Engineer: The target is a bacterial DUF2584 domain-containing protein.

Target sequence: MGMPVEFNTMIVTKGNEKRIEENIFLLEKEGYRVYPLDIPMDVRKTKNGEKSGTGEVQKLEWANGRTSITYRLTSLHSTN

Starting minibinder: DRPITKKEMYNIIVKAIKETGVNVSLFYDEDDPDTVRVFYYRDVTIEEIKKFIGLLLSYVAIEAGLEPRPQVKYDEKEGMLLIYN

This is the structural model for those sequences.
Amino acid sequence: MGMPVEFNTMIVTKGNEKRIEENIFLLEKEGYRVYPLDIPMDVRKTKNGEKSGTGEVQKLEWANGRTSITYRLTSLHSTN
Amino acid sequence: DRPITKKEMYNIIVKAIKETGVNVSLFYDEDDPDTVRVFYYRDVTIEEIKKFIGLLLSYVAIEAGLEPRPQVKYDEKEGMLLIYN
Repeated sequence: MGMPVEFNTMIVTKGNEKRIEENIFLLEKEGYRVYPLDIPMDVRKTKNGEKSGTGEVQKLEWANGRTSITYRLTSLHSTN
Repeated sequence: DRPITKKEMYNIIVKAIKETGVNVSLFYDEDDPDTVRVFYYRDVTIEEIKKFIGLLLSYVAIEAGLEPRPQVKYDEKEGMLLIYN
């Protein structure tokens, strides 16, 4: 089992997030990733872009070489 | 609670590697503002990965001033790893 894992400190969406409840979003990314849980984190559209909001990761699911990230959006820097 | 910086994450990963003895290599790219990469060698078992992630996330919670309660569960039927508090 040779497996790369990325440890991320920001939620980088690239516009791929889907709202599943009022303030809860689902984001799917390639590769296996670990995020801090229930801790405030930058939400950004791109890795080197400006902060678009703050979120807290609630759950991570690793399957089929992908990570599904469920996060709660706690604040929004600007209206999108 | 408060955000964890990339540097803090790196230091916590190093600590978790030392504590568990897990067979990994660690990559830190100073030009990447977000990501620290870990490569698990082929001899690392699912149970070792679960323990490493659980310990790491516990340390992250403590650093952020939270109660450390992460759960890492493997659903063998679905081939899925679940990570949550």

Analyst: All structures and binding effects here are computed predictions, not measurements.

Engineer: Binder Asp34 hydrogen-bonds to target Asn8, Thr9 and Met10, while Arg37 touches target Glu6 and Ala64 target Ile39. True or false: Asp34Leu, Arg37Leu and Ala64Phe together would boost affinity.

Analyst: False; predicted affinity falls sharply. No reliable binding pose emerges. Leucine cannot make aspartate's side-chain hydrogen bonds, but any of the three could be responsible.

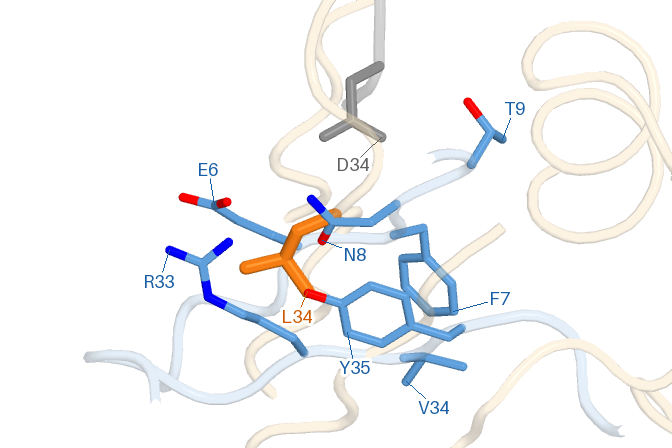
Asp34Leu overlaid on the earlier pose, old side chain gray and new orange, with target residues including Asn8 and Thr9 in blue. Here and below, any dashes link polar atoms that lie close in one sampled model; the text follows the consensus of the predictions, so the two can differ.

Engineer: Binder Val44 grazes target Met1, and Leu57 rests on target Val34 and Leu37. Quick check on Val44Trp and Leu57Tyr with Asp34His: gain, loss, or wash?

Analyst: A large predicted loss. Trp44 reaches target Met3 and Val5, apparently displacing binder Tyr40 and its backbone pairing. Tyr57 bonds to target Tyr35, but His34 drops several of aspartate's hydrogen bonds.

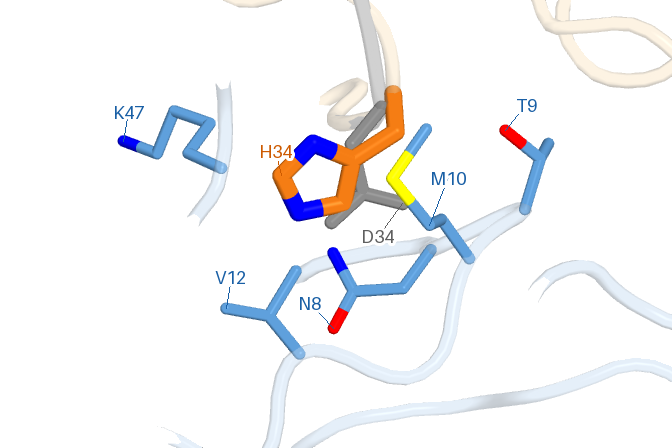
Asp34His beside target Asn8, Thr9 and Met10.

Engineer: Binder Leu66, in a loop, leans on target Ile39. Is Leu66Pro likely to gain or lose affinity?

Analyst: Likely to lose heavily, with no dependable pose predicted. Proline restricts the backbone and may distort this loop.

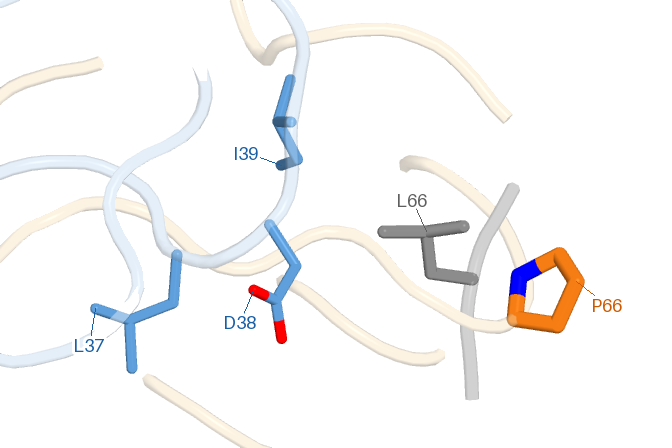
Leu66Pro overlaid on the earlier pose, near target Ile39.

Engineer: Binder Pro33 touches target Lys47. Would Pro33Tyr with Asp34Phe and Ala64Phe bind weaker than the incumbent, or stronger?

Analyst: Much weaker, by prediction. Phe64 still meets target Ile39, but Tyr33 and Phe34 hardly engage, and binder Asp32 loses its salt bridge to target Lys47. Disrupting this polar loop is the likeliest cause.

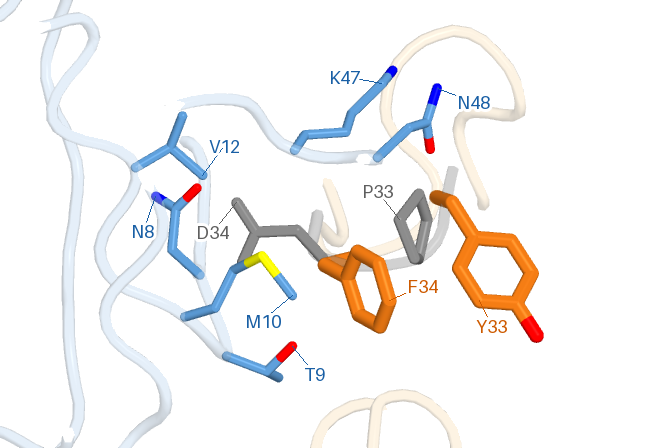
Asp34Phe and Pro33Tyr near target Asn8, Thr9 and Lys47.

Engineer: True or false: Pro33Ile alone, at that same contact with target Lys47, would raise affinity.

Analyst: False; modelled affinity stays level. Isoleucine also reaches target Met10 and Asn48, without evident benefit.

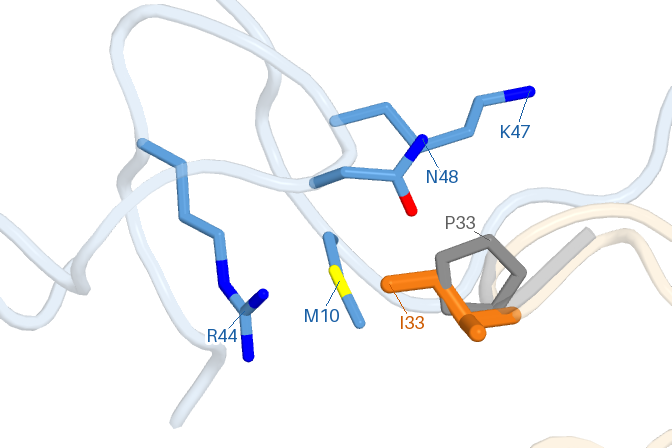
Pro33Ile with target Met10, Lys47 and Asn48.

Engineer: Binder Arg2 brushes target Ile39 and Pro40, Thr45 brushes target Met1, and Tyr84 lies against target Lys59. Arg2Trp, Thr45Phe and Tyr84Leu: gain, loss, or wash?

Analyst: A predicted loss. Leu84 retains its contact, while neither new aromatic ring finds a firm partner. Leaving such greasy groups exposed may be the cost.

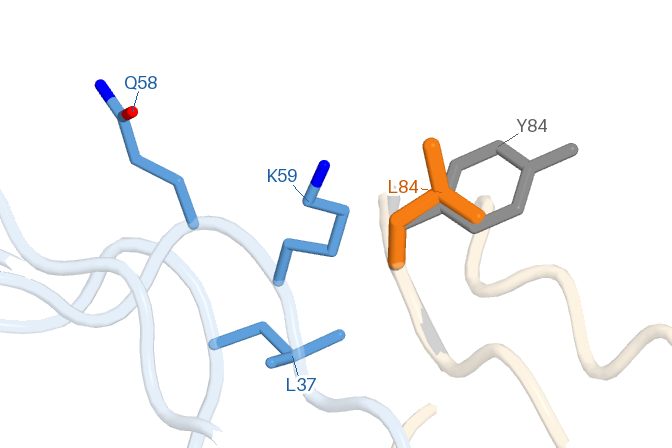
Tyr84Leu beside target Lys59.

Engineer: Val60, in the binder's second helix, sits on target Pro36. Assess whether Val60Leu gains or loses affinity.

Analyst: Likely neither; computed affinity holds. Leucine keeps that contact, and binder Leu66 shifts from target Ile39 to Asp38, so the extra bulk seems to be accommodated.

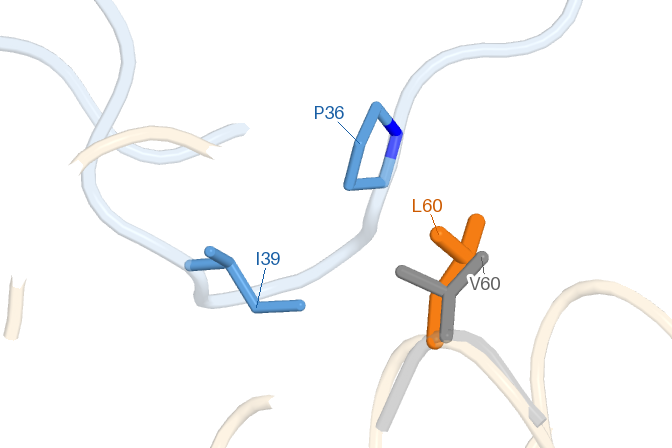
Val60Leu with target Pro36 and Ile39.

Engineer: Ile83, in the binder's fourth strand, pairs its backbone with target Leu60 and nestles against that residue and target Trp62. Would Ile83Glu bind weaker or stronger?

Analyst: Weaker, the prediction says. Glu83 trades those contacts for target Lys59, and binder Leu81 loses its backbone bond to target Trp62. A charge probably suits this hydrophobic patch poorly, loosening the strand pairing.

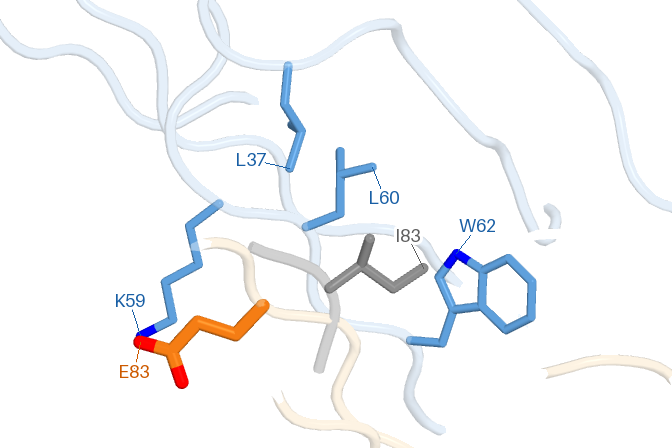
Ile83Glu among target Lys59, Leu60 and Trp62.

Engineer: Binder Tyr41 skims target Met1 and Gly2. True or false: Tyr41His, with Arg2Lys and Pro33Glu, would boost affinity.

Analyst: False; expected affinity is about unchanged, so the start remains the incumbent. Glu33 swaps its contact with target Lys47 for a salt bridge to target Arg44, perhaps an even trade. Lys2 and His41 make little or no contact.

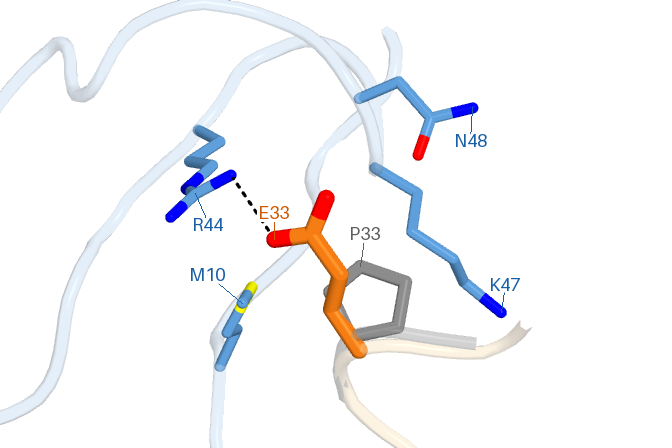
Pro33Glu near target Arg44 and Lys47.

Engineer: Binder Arg42 pairs with the backbone of target Met1, Leu56 touches target Phe7, and Met80 covers target Glu61 and Ala63. Arg42Pro, Leu56Ile and Met80Lys: gain, loss, or wash?

Analyst: A predicted gain, making this the incumbent. Lys80 keeps methionine's contacts and adds a salt bridge to target Glu61. Ile56 stays on target Phe7, while Pro42 releases target Met1. The charge pair plausibly helps, though no variant isolates it.

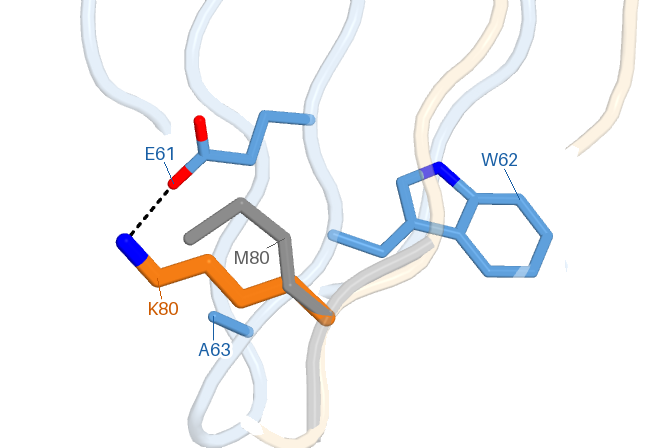
Met80Lys beside target Glu61 and Ala63.

Engineer: Binder Ile4 and Leu66 touch target Ile39, and Ile13 meets target Phe7. Are Ile4Val, Ile13Val and Leu66Glu likely to gain or lose affinity?

Analyst: Likely neither, as modelled. Val13 keeps its contact, while Val4 and Glu66 only graze the target. Leucine looks dispensable at 66, suggesting that proline's problem there is backbone geometry.

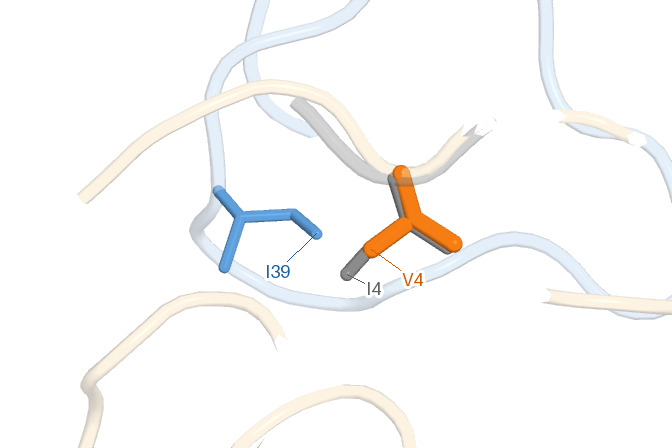
Ile4Val near target Ile39.

Engineer: Back to binder Asp34 and its bonds to target Asn8, Thr9 and Met10. Would Asp34Asn bind weaker or stronger?

Analyst: Probably neither; the predictions are roughly equal. Asparagine loses some hydrogen bonds but keeps those to the backbone of target Thr9 and Met10. A small polar group may matter more than the charge.

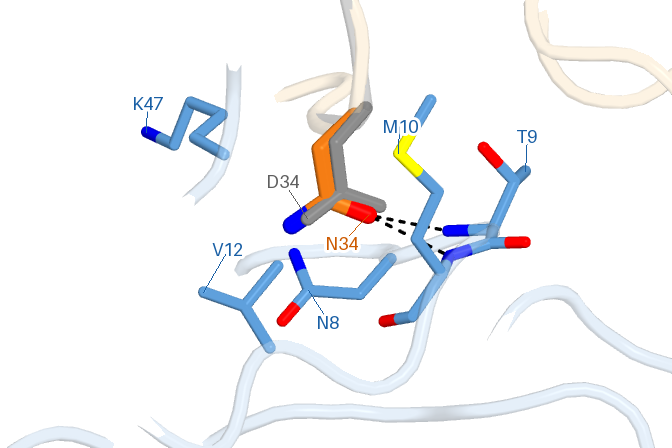
Asp34Asn with target Asn8, Thr9 and Met10.

Engineer: In the binder's second helix, Phe52 grazes target Phe7, Ile56 presses on it, and Leu57 meets target Val34 and Leu37. True or false: Phe52Tyr, Ile56Thr and Leu57Met would boost affinity.

Analyst: False; computed affinity drops steeply. Tyr52 and Thr56 both touch target Phe7, and Met57 spans target Val34 through Leu37, so the contacts offer little explanation. Burying hydroxyls in a hydrophobic area may be costly.

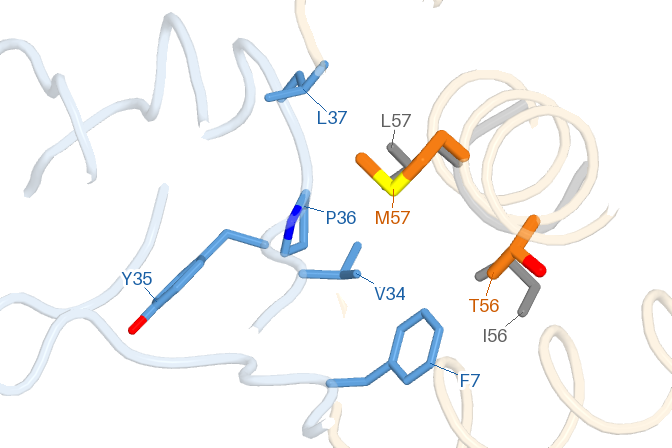
Leu57Met and Ile56Thr with target Phe7, Val34 and Leu37.

Engineer: Binder Asp1 touches target Pro40 and lies near target Glu56, another negative charge. Asp1Ser: gain, loss, or wash?

Analyst: A predicted gain, and it joins the incumbent. Serine only skims target Asp38, Ile39 and Pro40. Relief of repulsion is plausible but uncertain, since other variants separate those charges without improving.

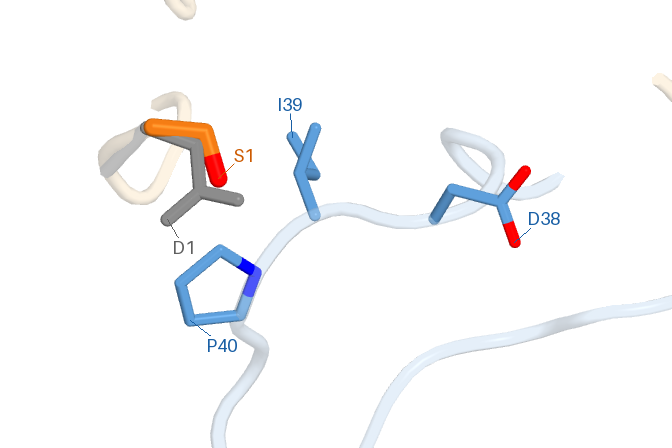
Asp1Ser near target Asp38, Ile39 and Pro40.

Engineer: Binder Ile4 touches target Ile39, Ile56 touches target Phe7, and Asn85 hydrogen-bonds to target Asp38. Assess Ile4Ala, Ile56Leu and Asn85Leu together.

Analyst: They are predicted to lose a great deal of affinity. Ala4 hardly reaches the target, Leu56 keeps its contact, and Leu85 lies against target Leu37 and Asp38 without the hydrogen bond. Each change could contribute.

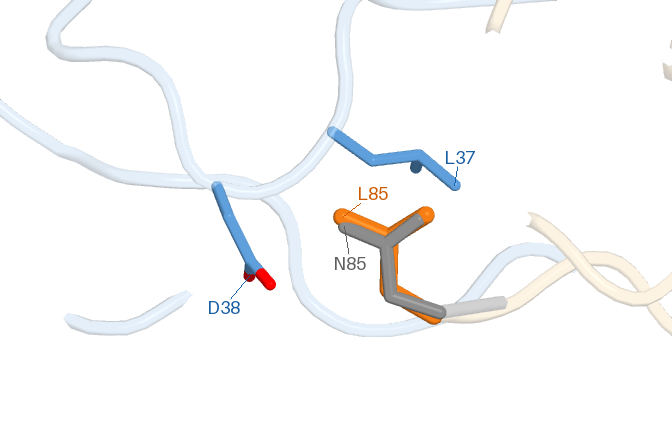
Asn85Leu beside target Leu37 and Asp38.

Engineer: Binder Tyr84 rests on target Lys59. Would Tyr84Thr bind weaker than the incumbent, or stronger?

Analyst: Roughly equal, by prediction. Threonine preserves that contact and suits a strand, so the ring seems unnecessary.

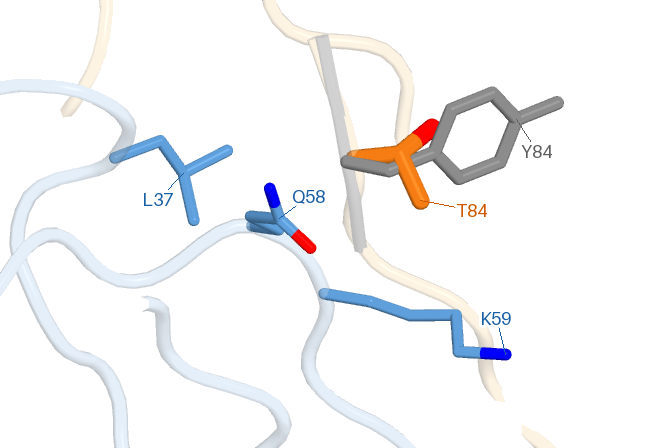
Tyr84Thr near target Gln58 and Lys59.

Engineer: Binder Thr35 hydrogen-bonds to target Asn8 and Lys47, Tyr40 contacts target Met3 and Val5, and Ala64 touches target Ile39. True or false: Thr35Asn, Tyr40Ile and Ala64Tyr would raise affinity.

Analyst: False; predicted affinity stays level. Asn35 loses both bonds, Ile40 preserves tyrosine's contacts and backbone pairing, and Tyr64 adds target Pro40. Since a ring can fit at 64, the losses involving Ala64Phe more likely stem from the accompanying substitutions.

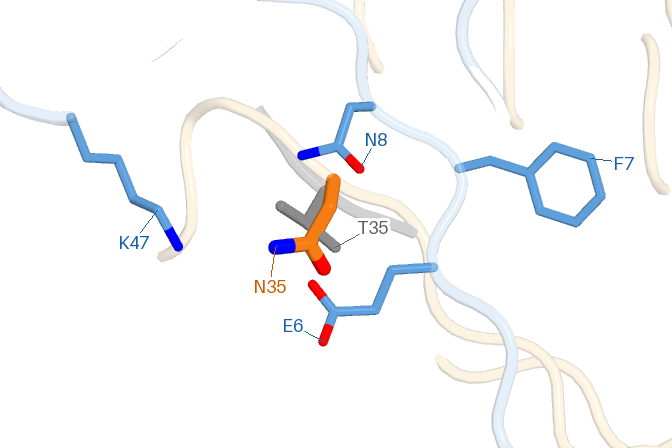
Thr35Asn with target Glu6, Asn8 and Lys47.

Engineer: Which design ranks best overall?

Analyst: The one carrying Asp1Ser, Arg42Pro, Leu56Ile and Met80Lys, predicted to bind far better than the start, with a confidently modelled interface.

Its sequence: SRPITKKEMYNIIVKAIKETGVNVSLFYDEDDPDTVRVFYYPDVTIEEIKKFIGLILSYVAIEAGLEPRPQVKYDEKEGKLLIYN

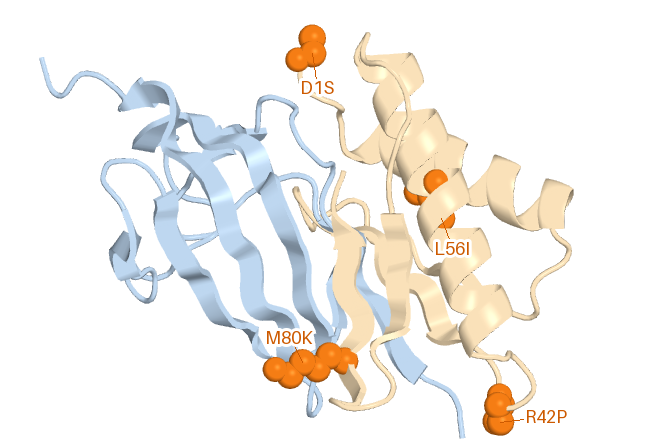
The final complex, target pale blue and binder pale orange, with side chains that differ from the start as orange spheres.

Engineer: What does this target want from a binder?

Analyst: The predictions favor backbone pairing along two edges: binder Val36, Val38 and Tyr40 with target Phe7, Val5 and Met3, and binder Leu81 and Ile83 with target Trp62 and Leu60. They also favor hydrophobic side chains at binder positions 9, 13, 38 and 56 around target Phe7, and at 53, 57 and 83 against the patch formed by target Val34, Leu37, Leu60 and Trp62.

Around that core, they favor aspartate or asparagine at binder position 34 and serine over aspartate at 1. Lys80 facing target Glu61 and Asn85 facing target Asp38 also look useful, though that evidence comes from combined substitutions. They argue against glutamate at 83 and proline at 66 and, less certainly, against bulky residues at 34 and added hydroxyls beside target Phe7. Extra contacts alone do not ensure better predicted binding.